The target was a bacterial nucleoid DNA-binding protein, or a domain of one: MNRTQLIDAVAERAELSKSHAAKYVNAILGVMADNLCEGDYEIAIPDFGRFSVKHVAERQGVNPATGEKITIEARDKVVFKASDNLSIFSRKHV

The starting binder was a miniprotein of 75 residues: SSEEADRRMADALAEALRRVEAADTSGEQRRAIRRYRRALARHRPTATPKQKREIDMLTVFLALFEGILDRLDNQ

The site combined a hydrophobic surface, formed by target residues such as L6, L29, M32, F48 and F51, with a strand running through V78 to A82. Target I88 and F89 lay on a short helix ahead of a basic tail, and M1 and R3 lay at the other end of the chain. The binder laid helix 3 across the hydrophobic surface and helix 1 along the short helix and tail. No binder described here was made or assayed; structures and binding effects alike were computed. Each design was compared with the best one so far, the incumbent.

The first design carried L13F in helix 1, where leucine had rested against target I88 and F89. When this substitution was put into the binder, predicted affinity fell. The complex could no longer be modelled with confidence, perhaps because a rigid ring did not fit the space that leucine had filled.

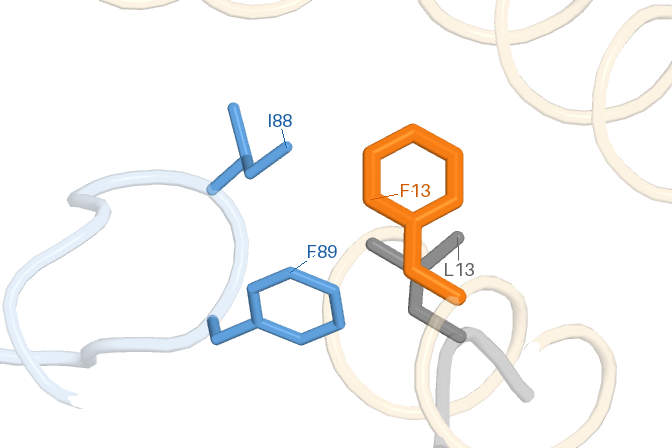
L13F is shown with the old side chain in gray, the new one in orange, and target I88 and F89 in blue. The close-ups each come from a single predicted structure, whose polar contacts are dashed; only those that persist from model to model count as bonds in the text.

D70N neutralized a helix 3 aspartate that had formed a salt bridge with target R3. Once this change was made, the binder was predicted to bind as before. The asparagine had no steady partner, while binder K50 gained a hydrogen bond to the backbone of target N85. The bridge apparently contributed little, or small adjustments elsewhere offset its loss.

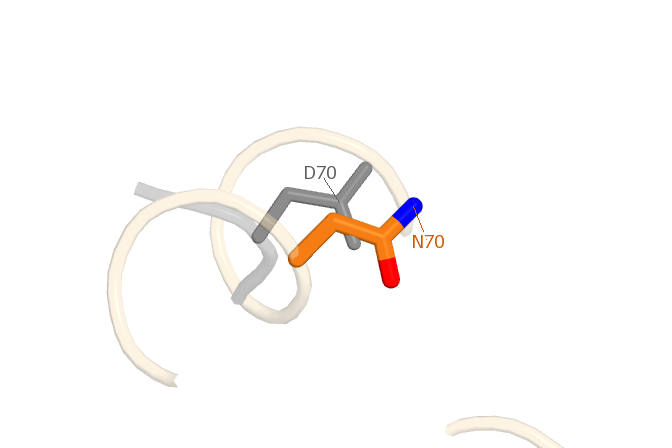
D70N is shown with the old binder laid onto the new pose and no target residue near enough to draw.

D6E lengthened a helix 1 side chain that had leaned on target H93 and hydrogen-bonded to it. This variant kept its computed affinity. The glutamate merely grazed target K92, which suggested that the histidine contact was dispensable.

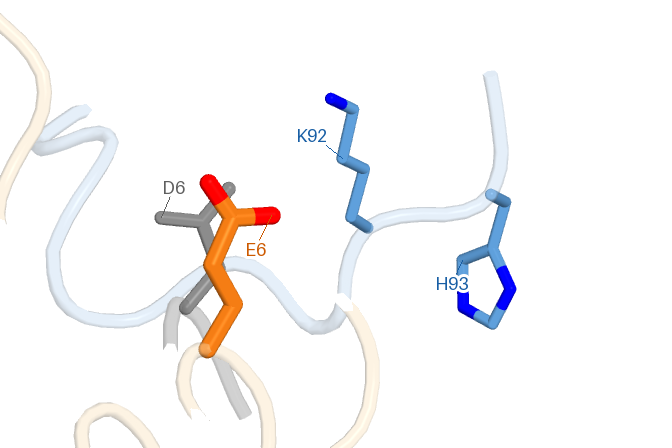
D6E is shown beside target K92 and H93.

E21N altered the end of helix 1, where the binder had made a backbone hydrogen bond to target K77. With E21N in place, modelled binding was about the same as for the incumbent. Asparagine kept that bond, touched target V79 and hydrogen-bonded to the backbone of F80. The added contacts may only have repaid the cost of stripping water from the amide.

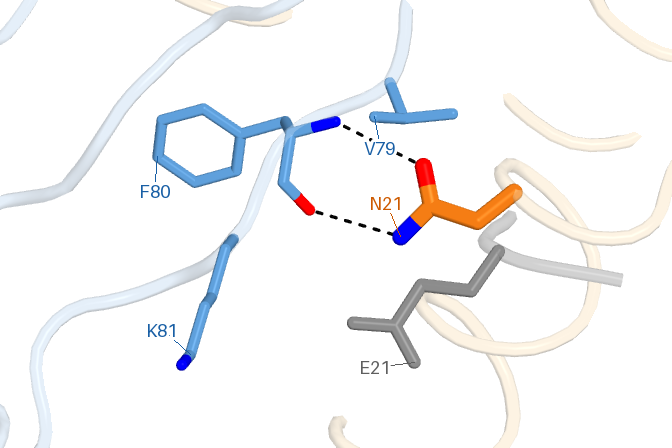
E21N is shown with target V79, F80 and K81.

F65W enlarged a helix 3 ring that had packed against target F51 and V78. When tryptophan was put there, predicted affinity dropped. No reliable bound arrangement emerged, and the indole was probably too bulky for this part of the hydrophobic surface.

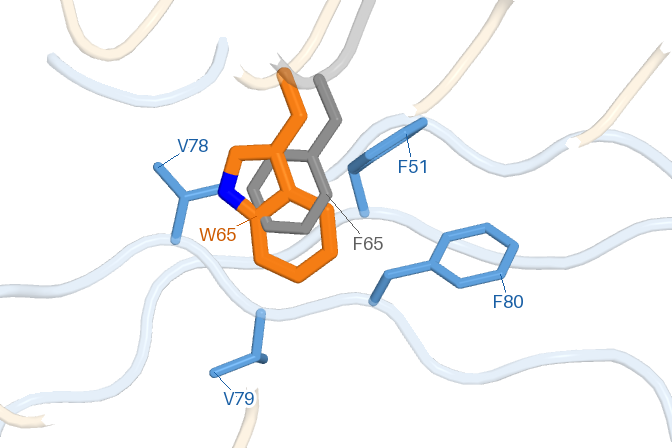
F65W is shown with target F51, V78, V79 and F80.

D11E extended the helix 1 acid that had paired with target R91. Once it was introduced, the binder was expected to hold the target as before. Glutamate preserved the salt bridge and added packing against the arginine, whose flexible side chain could presumably meet an acid of either length.

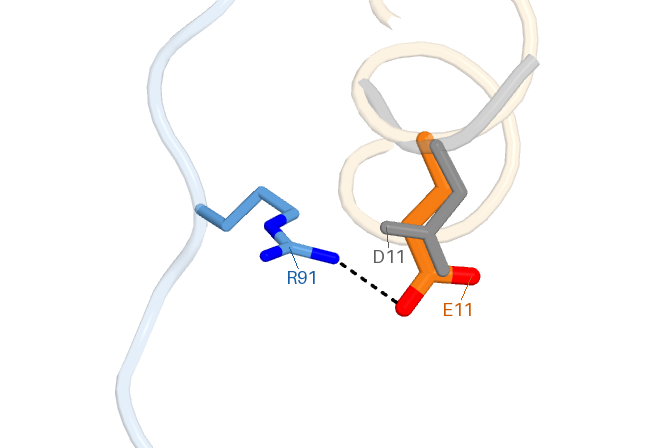
D11E is shown next to target R91.

D24M replaced a binder loop residue that had formed salt bridges with target R59 and K77. The variant retained its predicted affinity. Methionine gave up both bridges and lay against target V56, so a nonpolar contact may have compensated for ion pairs that water had already weakened.

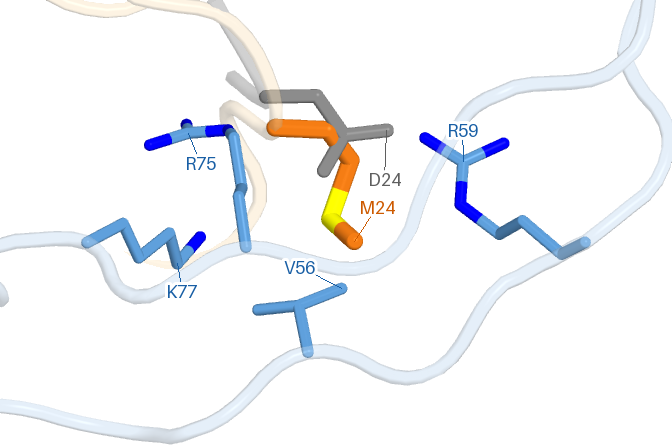
D24M is shown among target V56, R59, R75 and K77.

G67Y placed a large side chain in helix 3, where glycine had only brushed target R3 and L29. With tyrosine in place, computed binding was weaker than for the incumbent, and the binder's position became uncertain. The likely value of glycine was its small size, which would let the helix approach the target closely.

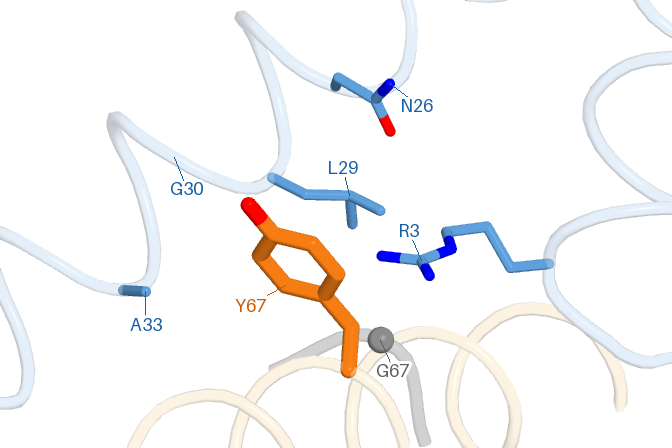
G67Y is shown with target R3, N26, L29, G30 and A33.

E54H exchanged a helix 3 glutamate that had packed against target L86, S87 and I88, hydrogen-bonding to the backbone of the last two and to the serine side chain. When histidine took its place, predicted affinity fell, and no dependable complex was obtained. A carboxylate can accept several hydrogen bonds at the start of a helix, an arrangement that an imidazole probably could not reproduce.

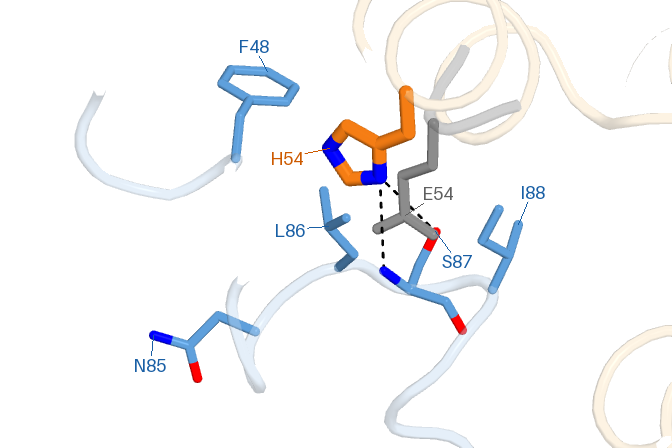
E54H is shown with target F48 and N85 through I88.

V60E put an acid where a helix 3 valine had contacted target M1 and L6. Once this substitution was made, the binder was predicted to bind more loosely. It could not be placed securely on the target, plausibly because burying a charge against nonpolar side chains was too costly. The starting binder remained the incumbent.

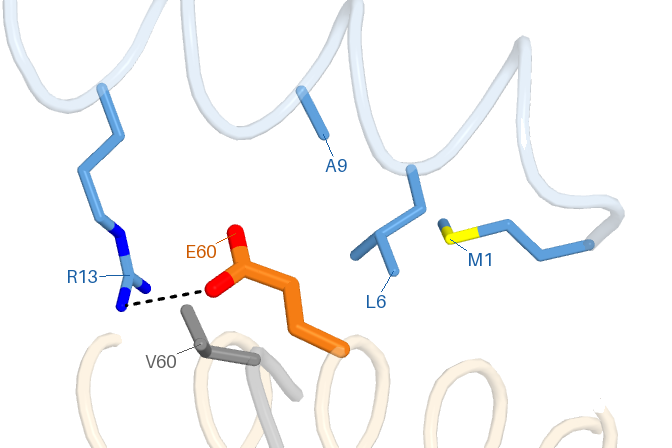
V60E is shown with target M1, L6, A9 and R13.

L17Q introduced an amide into helix 1, where leucine had touched target F89. The variant gained a great deal of predicted affinity and became the incumbent. Glutamine hydrogen-bonded to the backbone of target F80 and A82 and packed against K81, while binder E21 and L58 picked up contacts with the same strand. An amide both donates and accepts hydrogen bonds, and it probably satisfied backbone groups for which leucine had offered no partner.

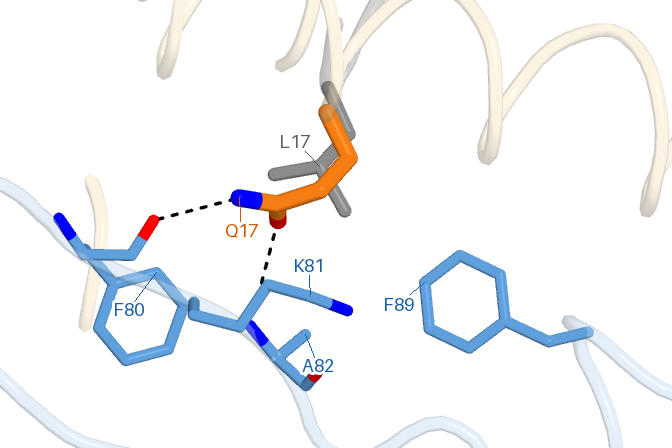
L17Q is shown with target F80, K81, A82 and F89.

R71E reversed a charge near the end of helix 3, where arginine had lain against target L29 and G30. With R71E in place, modelled binding was stronger than for the incumbent, and the substitution was carried forward with L17Q. Glutamate kept the packing and formed a salt bridge with target R3, while binder L72 gained contacts with target A33 and V78. Exchanging a like charge for an opposite one near R3 was the likely benefit.

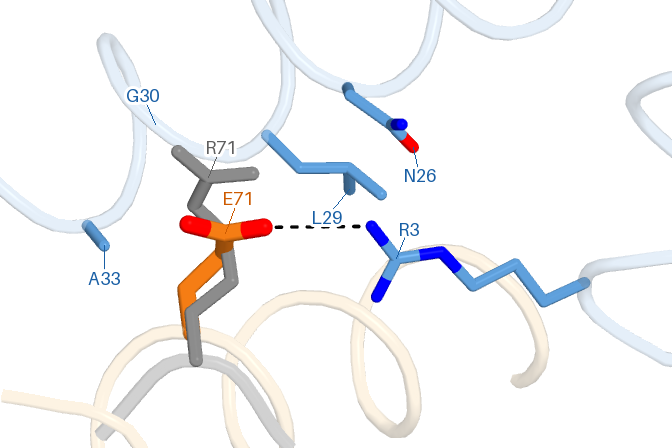
R71E is shown with target R3, N26, L29, G30 and A33.

R7D reversed a charge in helix 1, where arginine had pressed against the similarly charged target R91. When aspartate was put there, predicted affinity held, and the incumbent stayed. The new residue formed a salt bridge with R91 and hydrogen bonds to target K92 and H93. These contacts did not explain the unchanged result, although ordering a flexible tail might have cost as much as they supplied.

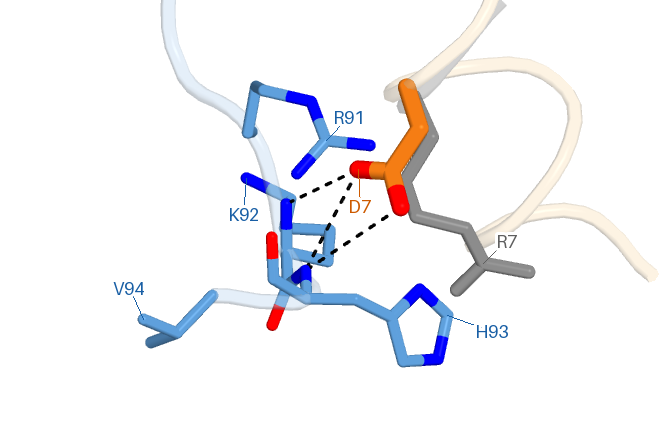
R7D is shown beside target R91, K92, H93 and V94.

Q51H changed a helix 3 glutamine that had rested on target S87 and I88. Once histidine was installed, the binder was expected to hold the target more loosely. The ring kept both contacts and added a hydrogen bond to S87, but binder I55, L58 and E71 lost contact with target I88, A82 and G30, respectively. The stiffer side chain may have shifted the seating of the helix.

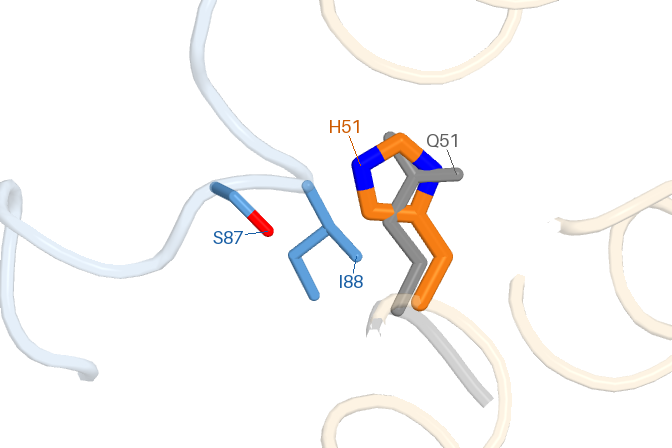
Q51H is shown with target S87 and I88.

A10L enlarged a helix 1 alanine that had sat against target F89 and R91. This variant lost computed affinity. Leucine retained both neighbors and also reached target S90, so the contacts gave no clear cause. Crowding between the helix and the target was one possibility.

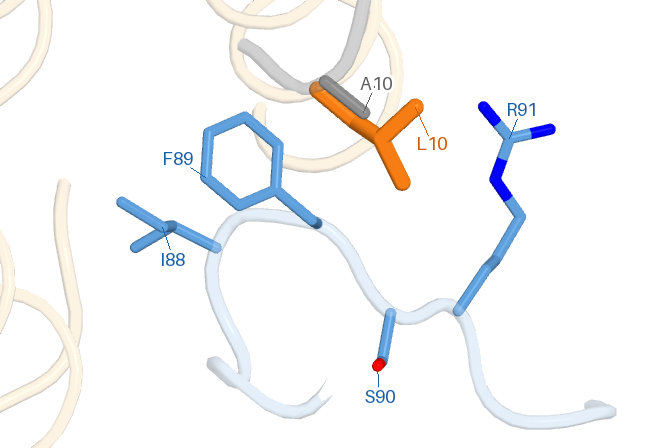
A10L is shown with target I88, F89, S90 and R91.

F65Y added a hydroxyl to the helix 3 ring that, in the incumbent, contacted target F51, V78, V79 and F80. With F65Y in place, predicted binding was about the same, and phenylalanine was retained. Tyrosine preserved the packing and hydrogen-bonded to the backbone of V78. The position evidently had room for a hydroxyl, though seemingly not for the broader ring of tryptophan.

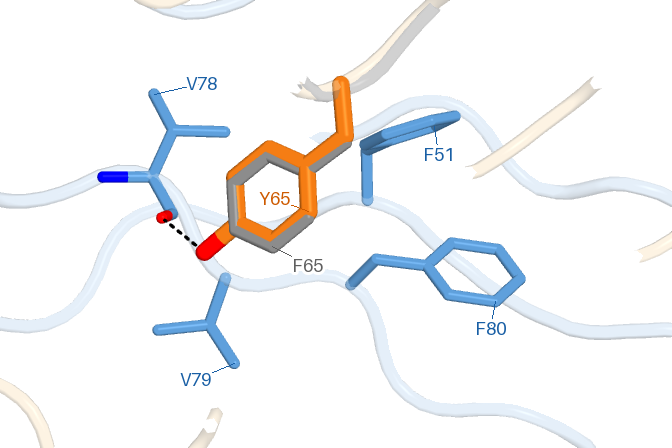
F65Y is shown with target F51, V78, V79 and F80.

R37Q removed a charge from helix 2, where arginine had hydrogen-bonded to the backbone of target M1. When glutamine was put into the binder, predicted affinity rose, and this design became the incumbent. Glutamine kept the hydrogen bond and packed against M1, which binder A63 now touched as well. A shorter, neutral side chain probably suited the positively charged amino end of the target better.

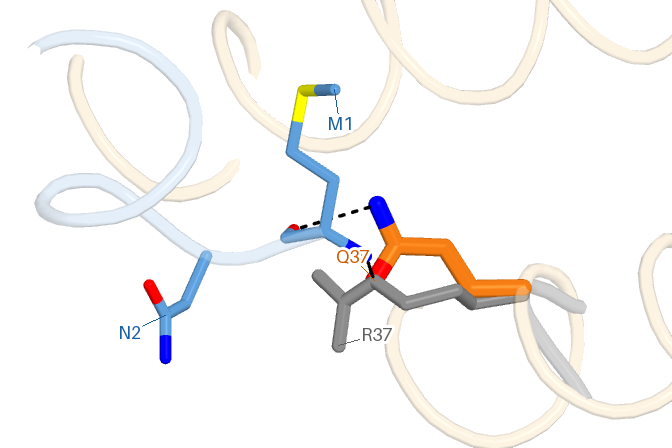
R37Q is shown with target M1 and N2.

E3Y placed an aromatic ring near the start of helix 1, where glutamate had touched target V94. The variant kept its modelled affinity and was not carried forward. Tyrosine lay against target H93 instead, apparently trading one peripheral contact for another of similar worth.

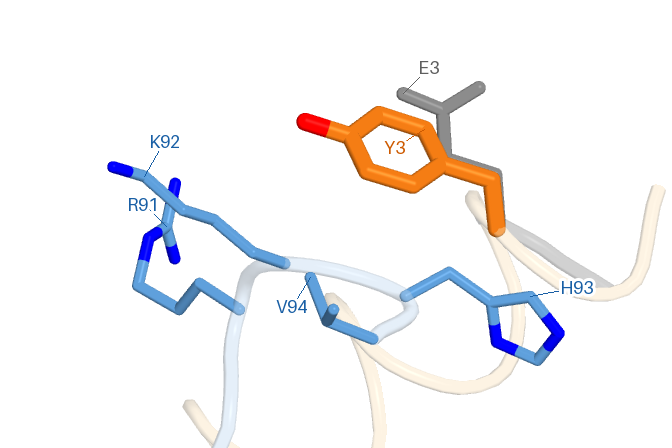
E3Y is shown with target R91, K92, H93 and V94.

D11E was examined again, now in an incumbent whose helix 1 aspartate still paired with target R91. Once the acid was lengthened, the binder was predicted to bind as before, and aspartate stayed. Glutamate again kept the bridge and added packing, supporting the inference that length mattered little here.

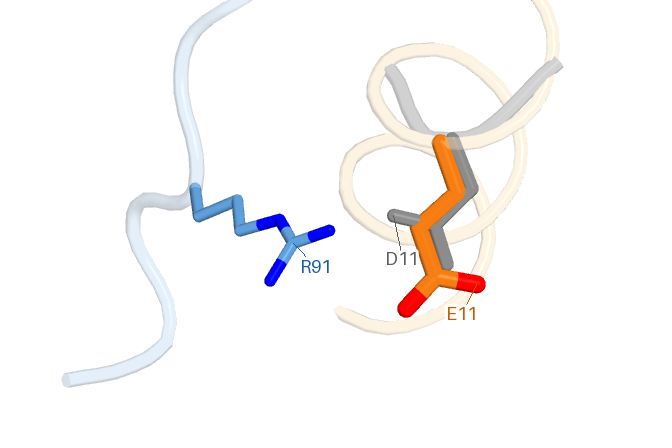
D11E is shown alongside target R91.

The best design overall carried L17Q/R37Q/R71E. It was predicted to bind far better than the starting binder, and its interface was modelled with confidence. Its sequence was: SSEEADRRMADALAEAQRRVEAADTSGEQRRAIRRYQRALARHRPTATPKQKREIDMLTVFLALFEGILDELDNQ

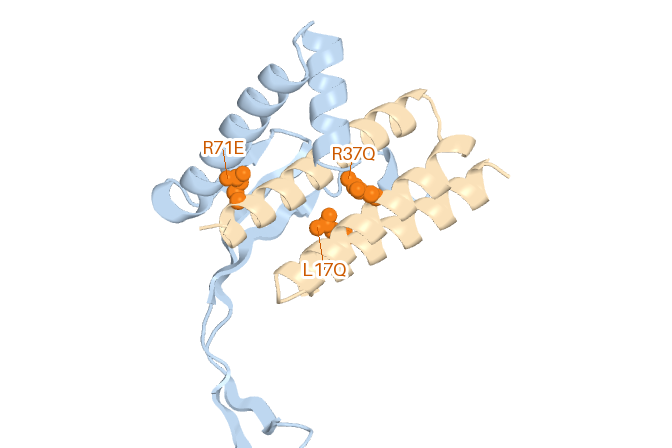
The whole final complex is shown with the target in pale blue, the binder in pale orange, and the side chains of L17Q/R37Q/R71E as orange spheres.

Taken together, the predictions favored a closely fitted nonpolar face on binder helix 3, with M57, L58, V60, F61, L64, F65, I68 and L72 covering the target's hydrophobic surface. Position 65 accepted phenylalanine or tyrosine. On helix 1, a small A10 and an aliphatic L13 suited the patch around target I88 and F89.

Around this core, the predictions favored polar side chains that engaged the target's backbone. Glutamine at binder position 17, facing target F80 and A82, made the largest difference. Glutamate was preferred at binder position 54 against target S87 and I88, and glutamine at position 37 against target M1. An acid at binder position 71 complemented target R3. By contrast, the substitutions tried at binder positions 3, 6, 7, 11, 21, 24 and 70 changed little, even when they made or broke salt bridges.

The changes to avoid, by these predictions, were added bulk at binder positions 10, 13 and 67, tryptophan at 65, an acid at 60, and histidine at 51 or 54.